# Point mutations in a nanobody against the Mucin-19 VWFD domain

The target was the VWFD domain of human Mucin-19.

Target sequence: GEISTWSKGAYKSFNGRIFFFESSCPYTFCRHCIESGGDFNIEIKRNNDSEIEKITVLIDNNDVSIFGDTILVNGESVQIPYNNKLIHIKKYGEHNVLNSRRGILTLMWDKNNKLSLTLHKQYPTCGLCGNFNSTPGQDINEHIANSKIPGDCPNAVGKSYEVCEDGIQHCN

Starting nanobody, numbered sequentially rather than by an antibody scheme: EVQLVESGGGVVQPGGSLRLSCAASGFDFRFFRMSWVRQAPGKGPEWVSSISQLSSTILYADSVKGRFTISRDNSKNTLYLQMNSLRPEDTALYYCARDGYRDDKWTFSYSSQGTLVTVSS

The predicted pose of the binder on its target:
């Protein structure tokens, strides 16, 4: 399944929900939600103009931080292409692509406020991405609030809403 | 079983410093965001600071910014809080906490003891 975010705070979850919200607080984009610990965690922070400021990726014990043109892997600045035993990062056209060598995920991002994640199996997940097996009907504002990383960041969320296939907010 | 054990508290005068430690076991420490939470006498819990899995995102409550520094050592499964320029209002029982694993239902694990910090002249 694929989830993505684009523009000034648009999101698509694994179950196809499309919703919008504006916040400069950090959020869990998608996490492998296993009680004792999982294989991946992806966080996103947008700036006051709702542009992506930082993406943080934990994948197979590798920490990848992406902000501006800088990519840190395990605390060290790297150039693309980058390879180690568990991940590789390359440029494909105008997109940057991170692949897990164990075939867990593919992450793509660019300079146009777009981030997409593909999970290659159905993992139990939480965060803005939702869950492959999630039941419909959770209030979108509760979903957004539950994905916020705790901290001294005012929950100054602008208007938030959900869009259905017909463009009317009634996605049951 | 998840266990978090706080230490390093004590009695200090205003303007003093303390360093708190939190030893973690029973889970993959490096996978989880960690936080410090404090509870002053007669008040509810107050979030103090959070640090991401590999320290790439760090957040502080406005009341402690510039005075407190959170850190972690994933090789030792240990979380730290360096507290400088302490004030009487920092007096509280301090707990370390692991973030929730899903929908914040597992919001924080607390030691029943915590570690007490008392700032008094």
């Amino acid at each position: 399944g694929e989830i993505s975010t684009w523009s000034k705070g648009a999101y698509k979850s694994f179950n196809g929900r499309i919703f919008f919200f504006e916040s400069s607080c950090p959020y869990t984009f998608c996490r492998h939600c296993i009680e004792s610990g999982g294989d991946f965690n992806i966080e996103i922070k947008r700036n006051n103009d709702s542009e992506i400021e930082k993406i943080t990726v934990l994948i197979d014990n590798n920490d990848v931080s992406i902000f501006g043109d800088t990519i840190l892997v395990n605390g060290e600045s790297v150039q693309i292409p980058y390879n180690n035993k568990l991940i590789h990062i390359k440029k494909y056209g105008e997109h940057n692509v991170l692949n897990s060598r164990r075939g867990i995920l593919t992450l793509m991002w660019d300079k146009n406020n777009k981030l997409s994640l593909t999970l290659h199996k159905q993992y139990p997940t939480c965060g803005l991405c939702g869950n492959f097996n999630s039941t419909p009907g959770q209030d979108i504002n509760e979903h957004i609030a539950n994905s916020k990383i705790p901290g001294d960041c005012p929950n100054a969320v602008g208007k938030s809403y959900e869009v259905c296939e017909d463009g009317i907010q009634h996605c049951n | 079983e998840v266990q978090l054990v706080e230490s390093g508290g004590g009695v200090v005068q205003p303007g003093g410093s303390l360093r708190l430690s939190c030893a973690a076991s029973g889970f993959d420490f490096r996978f989880f965001r960690m936080s410090w939470v404090r509870q002053a006498p007669g008040k509810g819990p107050e979030w103090v600071s959070s640090i991401s899995q590999l320290s790439s995102t760090i957040l502080y409550a406005d009341s402690v910014k510039g005075r407190f520094t959170i850190s972690r050592d994933n090789s030792k499964n240990t979380l730290y809080l360096q507290m400088n320029s302490l004030r009487p209002e920092d007096t509280a029982l301090y707990y370390c906490a692991r973030d929730g694993y899903r929908d914040d239902k597992w919001t924080f694990s607390y030691s029943s003891q915590g570690t007490l910090v008392t700032v008094s002249s």

All structures and changes in binding were computed predictions, not measurements.

## Tyrosine in place of Arg33

Tyrosine in place of the nanobody's Arg33 was strongly disfavored by the calculation, and the starting design remained the baseline. The arginine had formed a salt bridge with target Glu43 and rested against target Ile149. The mutant could not be placed reliably on the target, so its contacts were uncertain, but a neutral ring plausibly removed an electrostatic anchor.

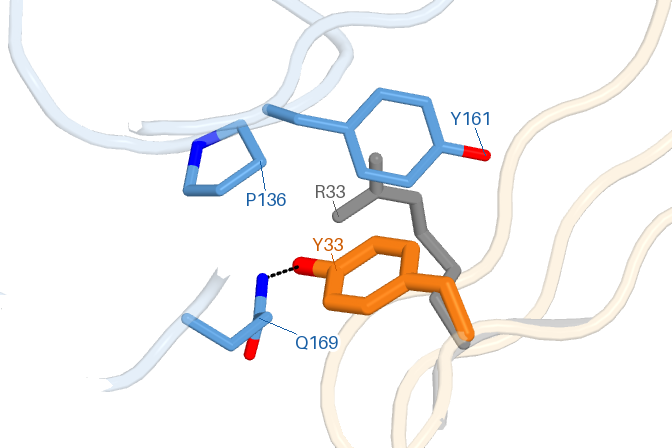
Tyrosine (orange) in place of Arg33 (gray), with the old binder laid onto the new pose and target Pro136, Tyr161 and Gln169 in blue. In every panel, a dashed line is a polar contact in that particular model; the text counts only contacts that most of the models share.

## Leucine in place of Gln53

The calculation disfavored leucine in place of Gln53, and the mutation was dropped. The glutamine had lain against target Leu58. Although a second leucine might seem a natural partner, the mutant yielded no dependable binding arrangement, leaving no contacts to explain the loss.

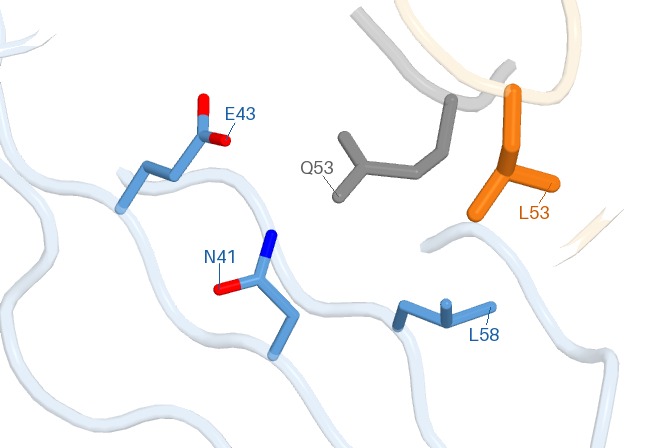
Leucine in place of Gln53, with target Asn41, Glu43 and Leu58.

## Methionine in place of Phe31

Methionine in place of Phe31 was neither favored nor disfavored and was not kept. The phenylalanine had nestled among target Arg31, His32, Gly37, Gly38, Phe40 and Leu58. Methionine retained the packing against Gly37 and Leu58 and made a backbone hydrogen bond to target Arg31. New hydrogen bonds, from binder Thr57 to target Glu43 and binder Asp103 to target Thr28, may have offset the reduced packing and lost contacts with target Ser36.

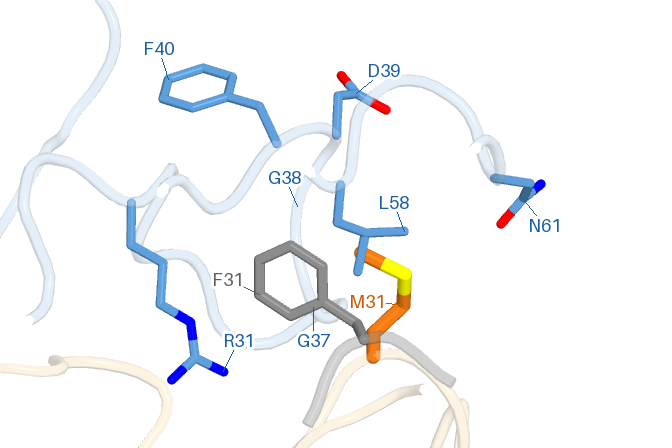
Methionine in place of Phe31, with target Arg31, Gly37, Phe40 and Leu58.

## Glutamate in place of Thr57

Glutamate in place of Thr57 was favored by the calculation, and this mutant became the baseline. Threonine had only grazed target Glu43, Lys54 and Thr56. Glutamate made no persistent contact, and binder Leu54 lost its packing against target Leu58, so the contacts did not explain the gain. Longer-range attraction to target Lys54 was one possibility.

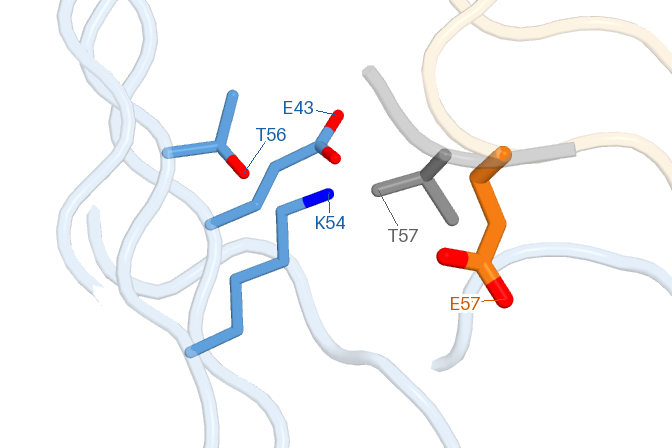
Glutamate in place of Thr57, with target Glu43, Lys54 and Thr56.

## Arginine in place of Ser52

The calculation favored arginine in place of Ser52, which joined Glu57 in the baseline. The short serine had lacked a stable partner. Arginine formed salt bridges with target Glu43 and Asp63, and both hydrogen-bonded to and packed against target Thr56. Binder Ser56 also gained a hydrogen bond to target Asp63. A long, positively charged side chain apparently suited this site because it could reach both carboxylates.

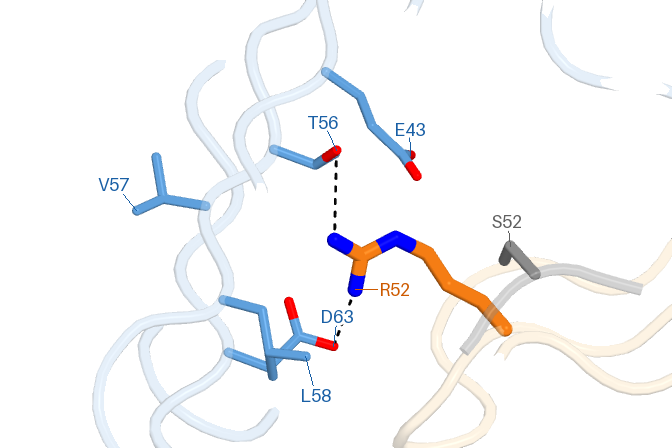
Arginine in place of Ser52, with target Glu43, Thr56 and Asp63.

## Threonine in place of Phe27

Threonine in place of Phe27 left predicted binding about the same, and the baseline stood. Phenylalanine's packing against target Ser36 gave way to a hydrogen bond with that residue's backbone, while binder Arg30, Leu54 and Tyr101 picked up contacts elsewhere. This target loop seemed to accept either an aromatic or a small polar neighbor here.

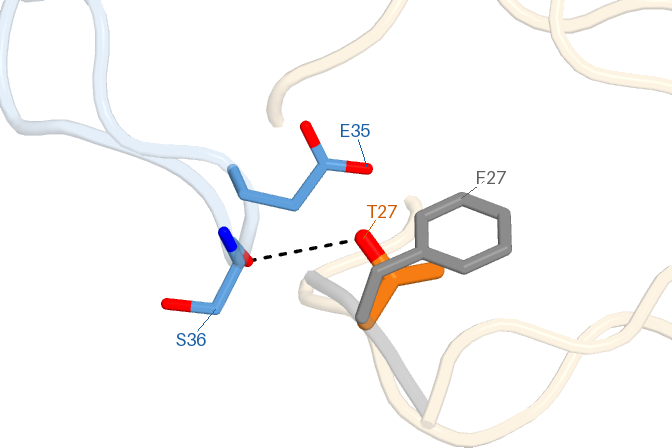
Threonine in place of Phe27, with target Glu35 and Ser36.

## Threonine in place of Asp28

Threonine in place of Asp28 was probably disfavored and was set aside. Aspartate had shared a backbone-to-backbone hydrogen bond with target Ser36. Threonine still bonded to that serine's backbone, but the nanobody shifted. Binder Phe27 left target Ser36, and binder Phe31 stopped packing against target Arg31 and Gly38. Despite new hydrogen bonds nearby, the branched side chain may have disturbed the seating of this binder loop.

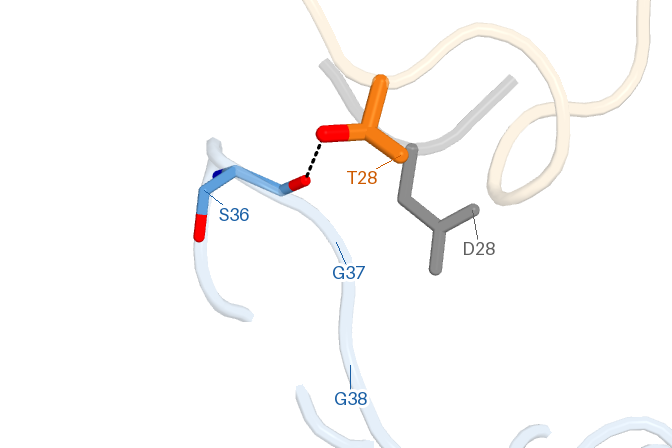
Threonine in place of Asp28, with target Ser36, Gly37 and Gly38.

## Tyrosine in place of Arg102

With tyrosine in place of Arg102, the mutant was probably disfavored by the calculation, so arginine stayed. Arginine had made no lasting contact, whereas tyrosine lay against target Thr28, Cys126 and Asn146, hydrogen-bonding to Thr28 and, through its backbone, to Asn146. Neighboring binder Tyr101 exchanged target Cys126 for Ile34. The richer contacts did not account for the result, although the displaced neighbor or the lost positive charge may have mattered.

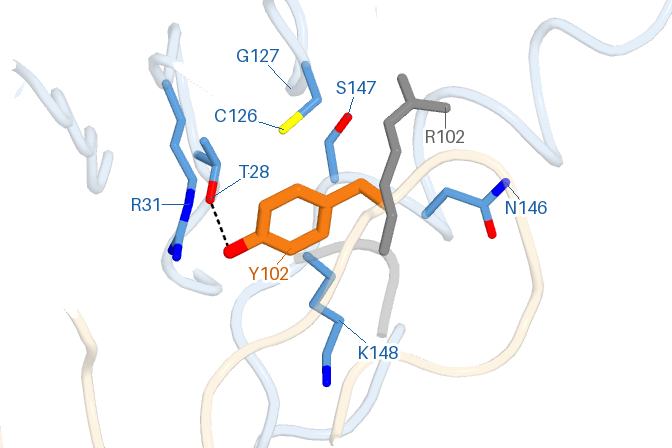
Tyrosine in place of Arg102, with target Thr28, Cys126 and Asn146.

## Arginine in place of Gly100

The calculation was indifferent to arginine in place of Gly100, which was not carried forward. Glycine had merely brushed target Pro150. Arginine hydrogen-bonded to target Thr28 and the backbone of target Asn146, and its own backbone bonded to target Arg31. Binder Tyr101 again lost target Cys126. That loss, or the cost of ordering a flexible side chain, may have cancelled the new bonds.

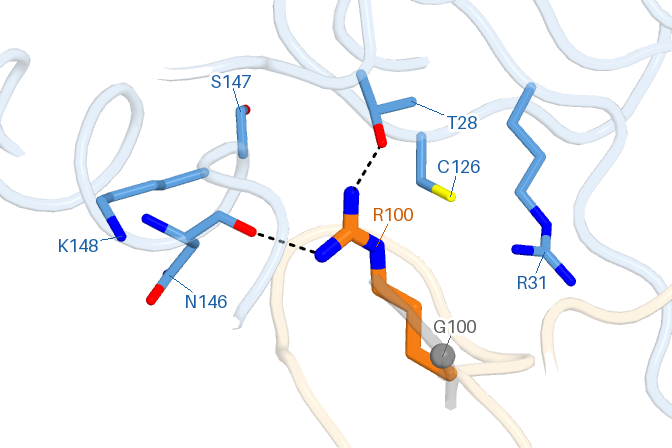
Arginine in place of Gly100, with target Thr28, Arg31 and Asn146.

## Leucine in place of Phe32

Leucine in place of Phe32 was probably disfavored, leaving the baseline unchanged. Phenylalanine had covered target Arg31, Ser36 and Gly37, of which leucine reached only Gly37. Binder Phe31 also lost target Arg31, and binder Tyr101 lost target Cys126, though other contacts appeared. The broad, flat ring likely fitted this glycine-rich target loop better than a smaller, branched side chain.

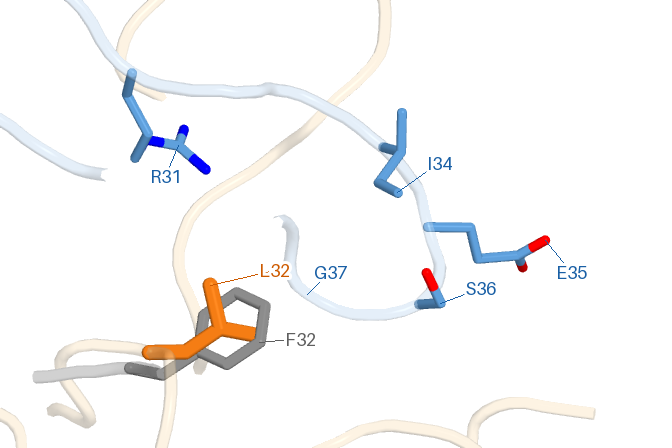
Leucine in place of Phe32, with target Arg31, Ser36 and Gly37.

## Aspartate in place of Lys105

The calculation disfavored aspartate in place of Lys105, and lysine was retained. Lysine had held no consistent contact, and aspartate scarcely reached target Pro150. Amid wider rearrangement, binder Arg98 lost its hydrogen bond to the backbone of target Glu35, and binder Phe27 and Tyr101 lost packing. The local contacts offered little explanation, but reversing the charge may have altered the binder loop or its attraction to the target.

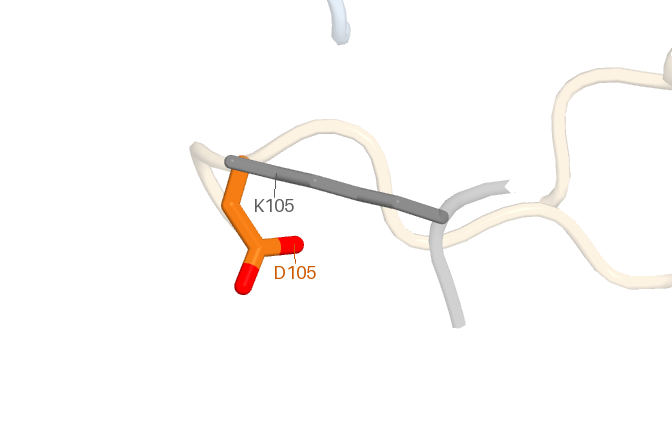
Aspartate in place of Lys105, with the old binder laid onto the new pose and no target residue close enough to draw.

## Threonine in place of Gln53

Threonine in place of Gln53 was neutral in the calculation and was not adopted. It preserved glutamine's packing against target Leu58 and also touched target Asp63. Together with the leucine mutant, this suggested that the position preferred a polar side chain, although the two mutations were made on different baselines.

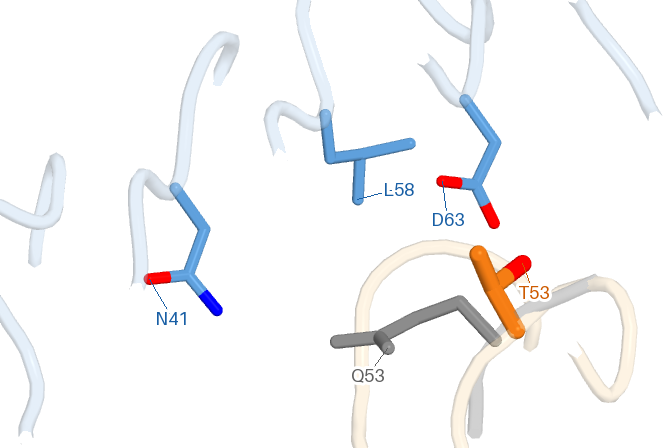
Threonine in place of Gln53, with target Asn41, Leu58 and Asp63.

## Tyrosine in place of Arg33, revisited

Tyrosine in place of Arg33, now alongside Arg52 and Glu57, was disfavored by the calculation and discarded. Tyrosine kept the contact with target Ile149 but replaced the salt bridge to target Glu43 with a hydrogen bond and packing. Binder Arg52 also lost its hydrogen bond to target Thr56 and its salt bridge to target Asp63. Both tyrosine mutants at this position pointed to a preference for positive charge opposite Glu43.

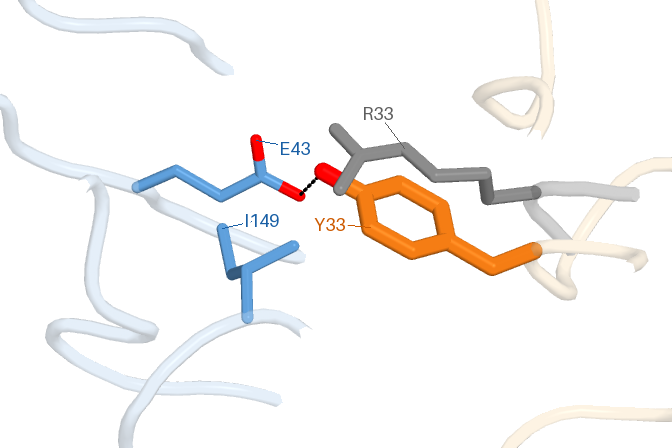
Tyrosine in place of Arg33, with target Glu43 and Ile149.

## Glycine in place of Ser56

Glycine in place of Ser56 was favored by the calculation and entered the baseline. Serine's hydrogen bond to target Asp63 disappeared, and glycine had no regular partner. However, binder Arg52 now packed against Asp63, and binder Leu54 against target Leu58 and Asn61. Removing the side chain may have given the loop the room or backbone freedom to settle closer.

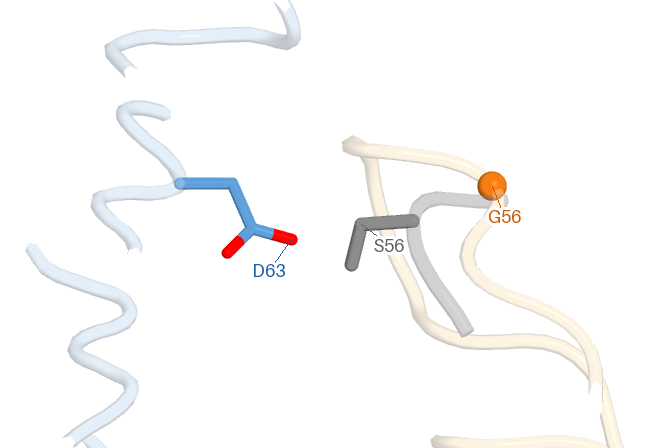
Glycine in place of Ser56, with target Asp63.

## The combined mutations

The best design carried arginine in place of Ser52, glycine in place of Ser56 and glutamate in place of Thr57. The calculation strongly favored it over the start, and its interface was predicted with moderate confidence.

Final sequence: EVQLVESGGGVVQPGGSLRLSCAASGFDFRFFRMSWVRQAPGKGPEWVSSIRQLSGEILYADSVKGRFTISRDNSKNTLYLQMNSLRPEDTALYYCARDGYRDDKWTFSYSSQGTLVTVSS

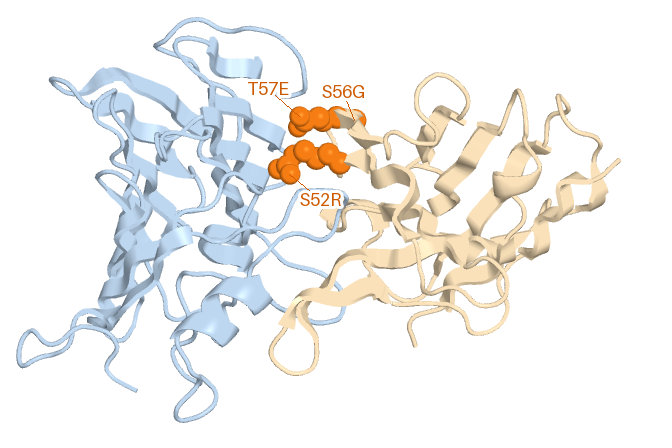
The whole final complex, with the target pale blue, the binder pale orange and side chains that differ from the start as orange spheres.

The predictions favored long, positive side chains facing the target's acidic strand residues: binder Arg33 paired with target Glu43, and binder Arg52 with both Glu43 and Asp63. Nearby, they favored glycine at binder position 56 and glutamate at 57, which formed a salt bridge with target Lys54 in the final model. Position 53 accepted polar glutamine or threonine.

Against the target's Ser36 loop, binder Asp28 and aromatic Phe32 were probably preferred, while position 27 tolerated threonine and position 31 methionine. Binder Leu54 and Ser55 also engaged target Asp63, and binder Trp106 packed broadly around target Thr28, Cys126 and Pro150, though none of these was mutated.

The changes to avoid, by these predictions, were tyrosine at binder position 33, leucine at 53, aspartate at 105 and probably tyrosine at 102. Extra contacts from positions 100 and 102 brought no predicted benefit, whereas the favored design combined complementary charges with a loop that appeared free to fit against the target.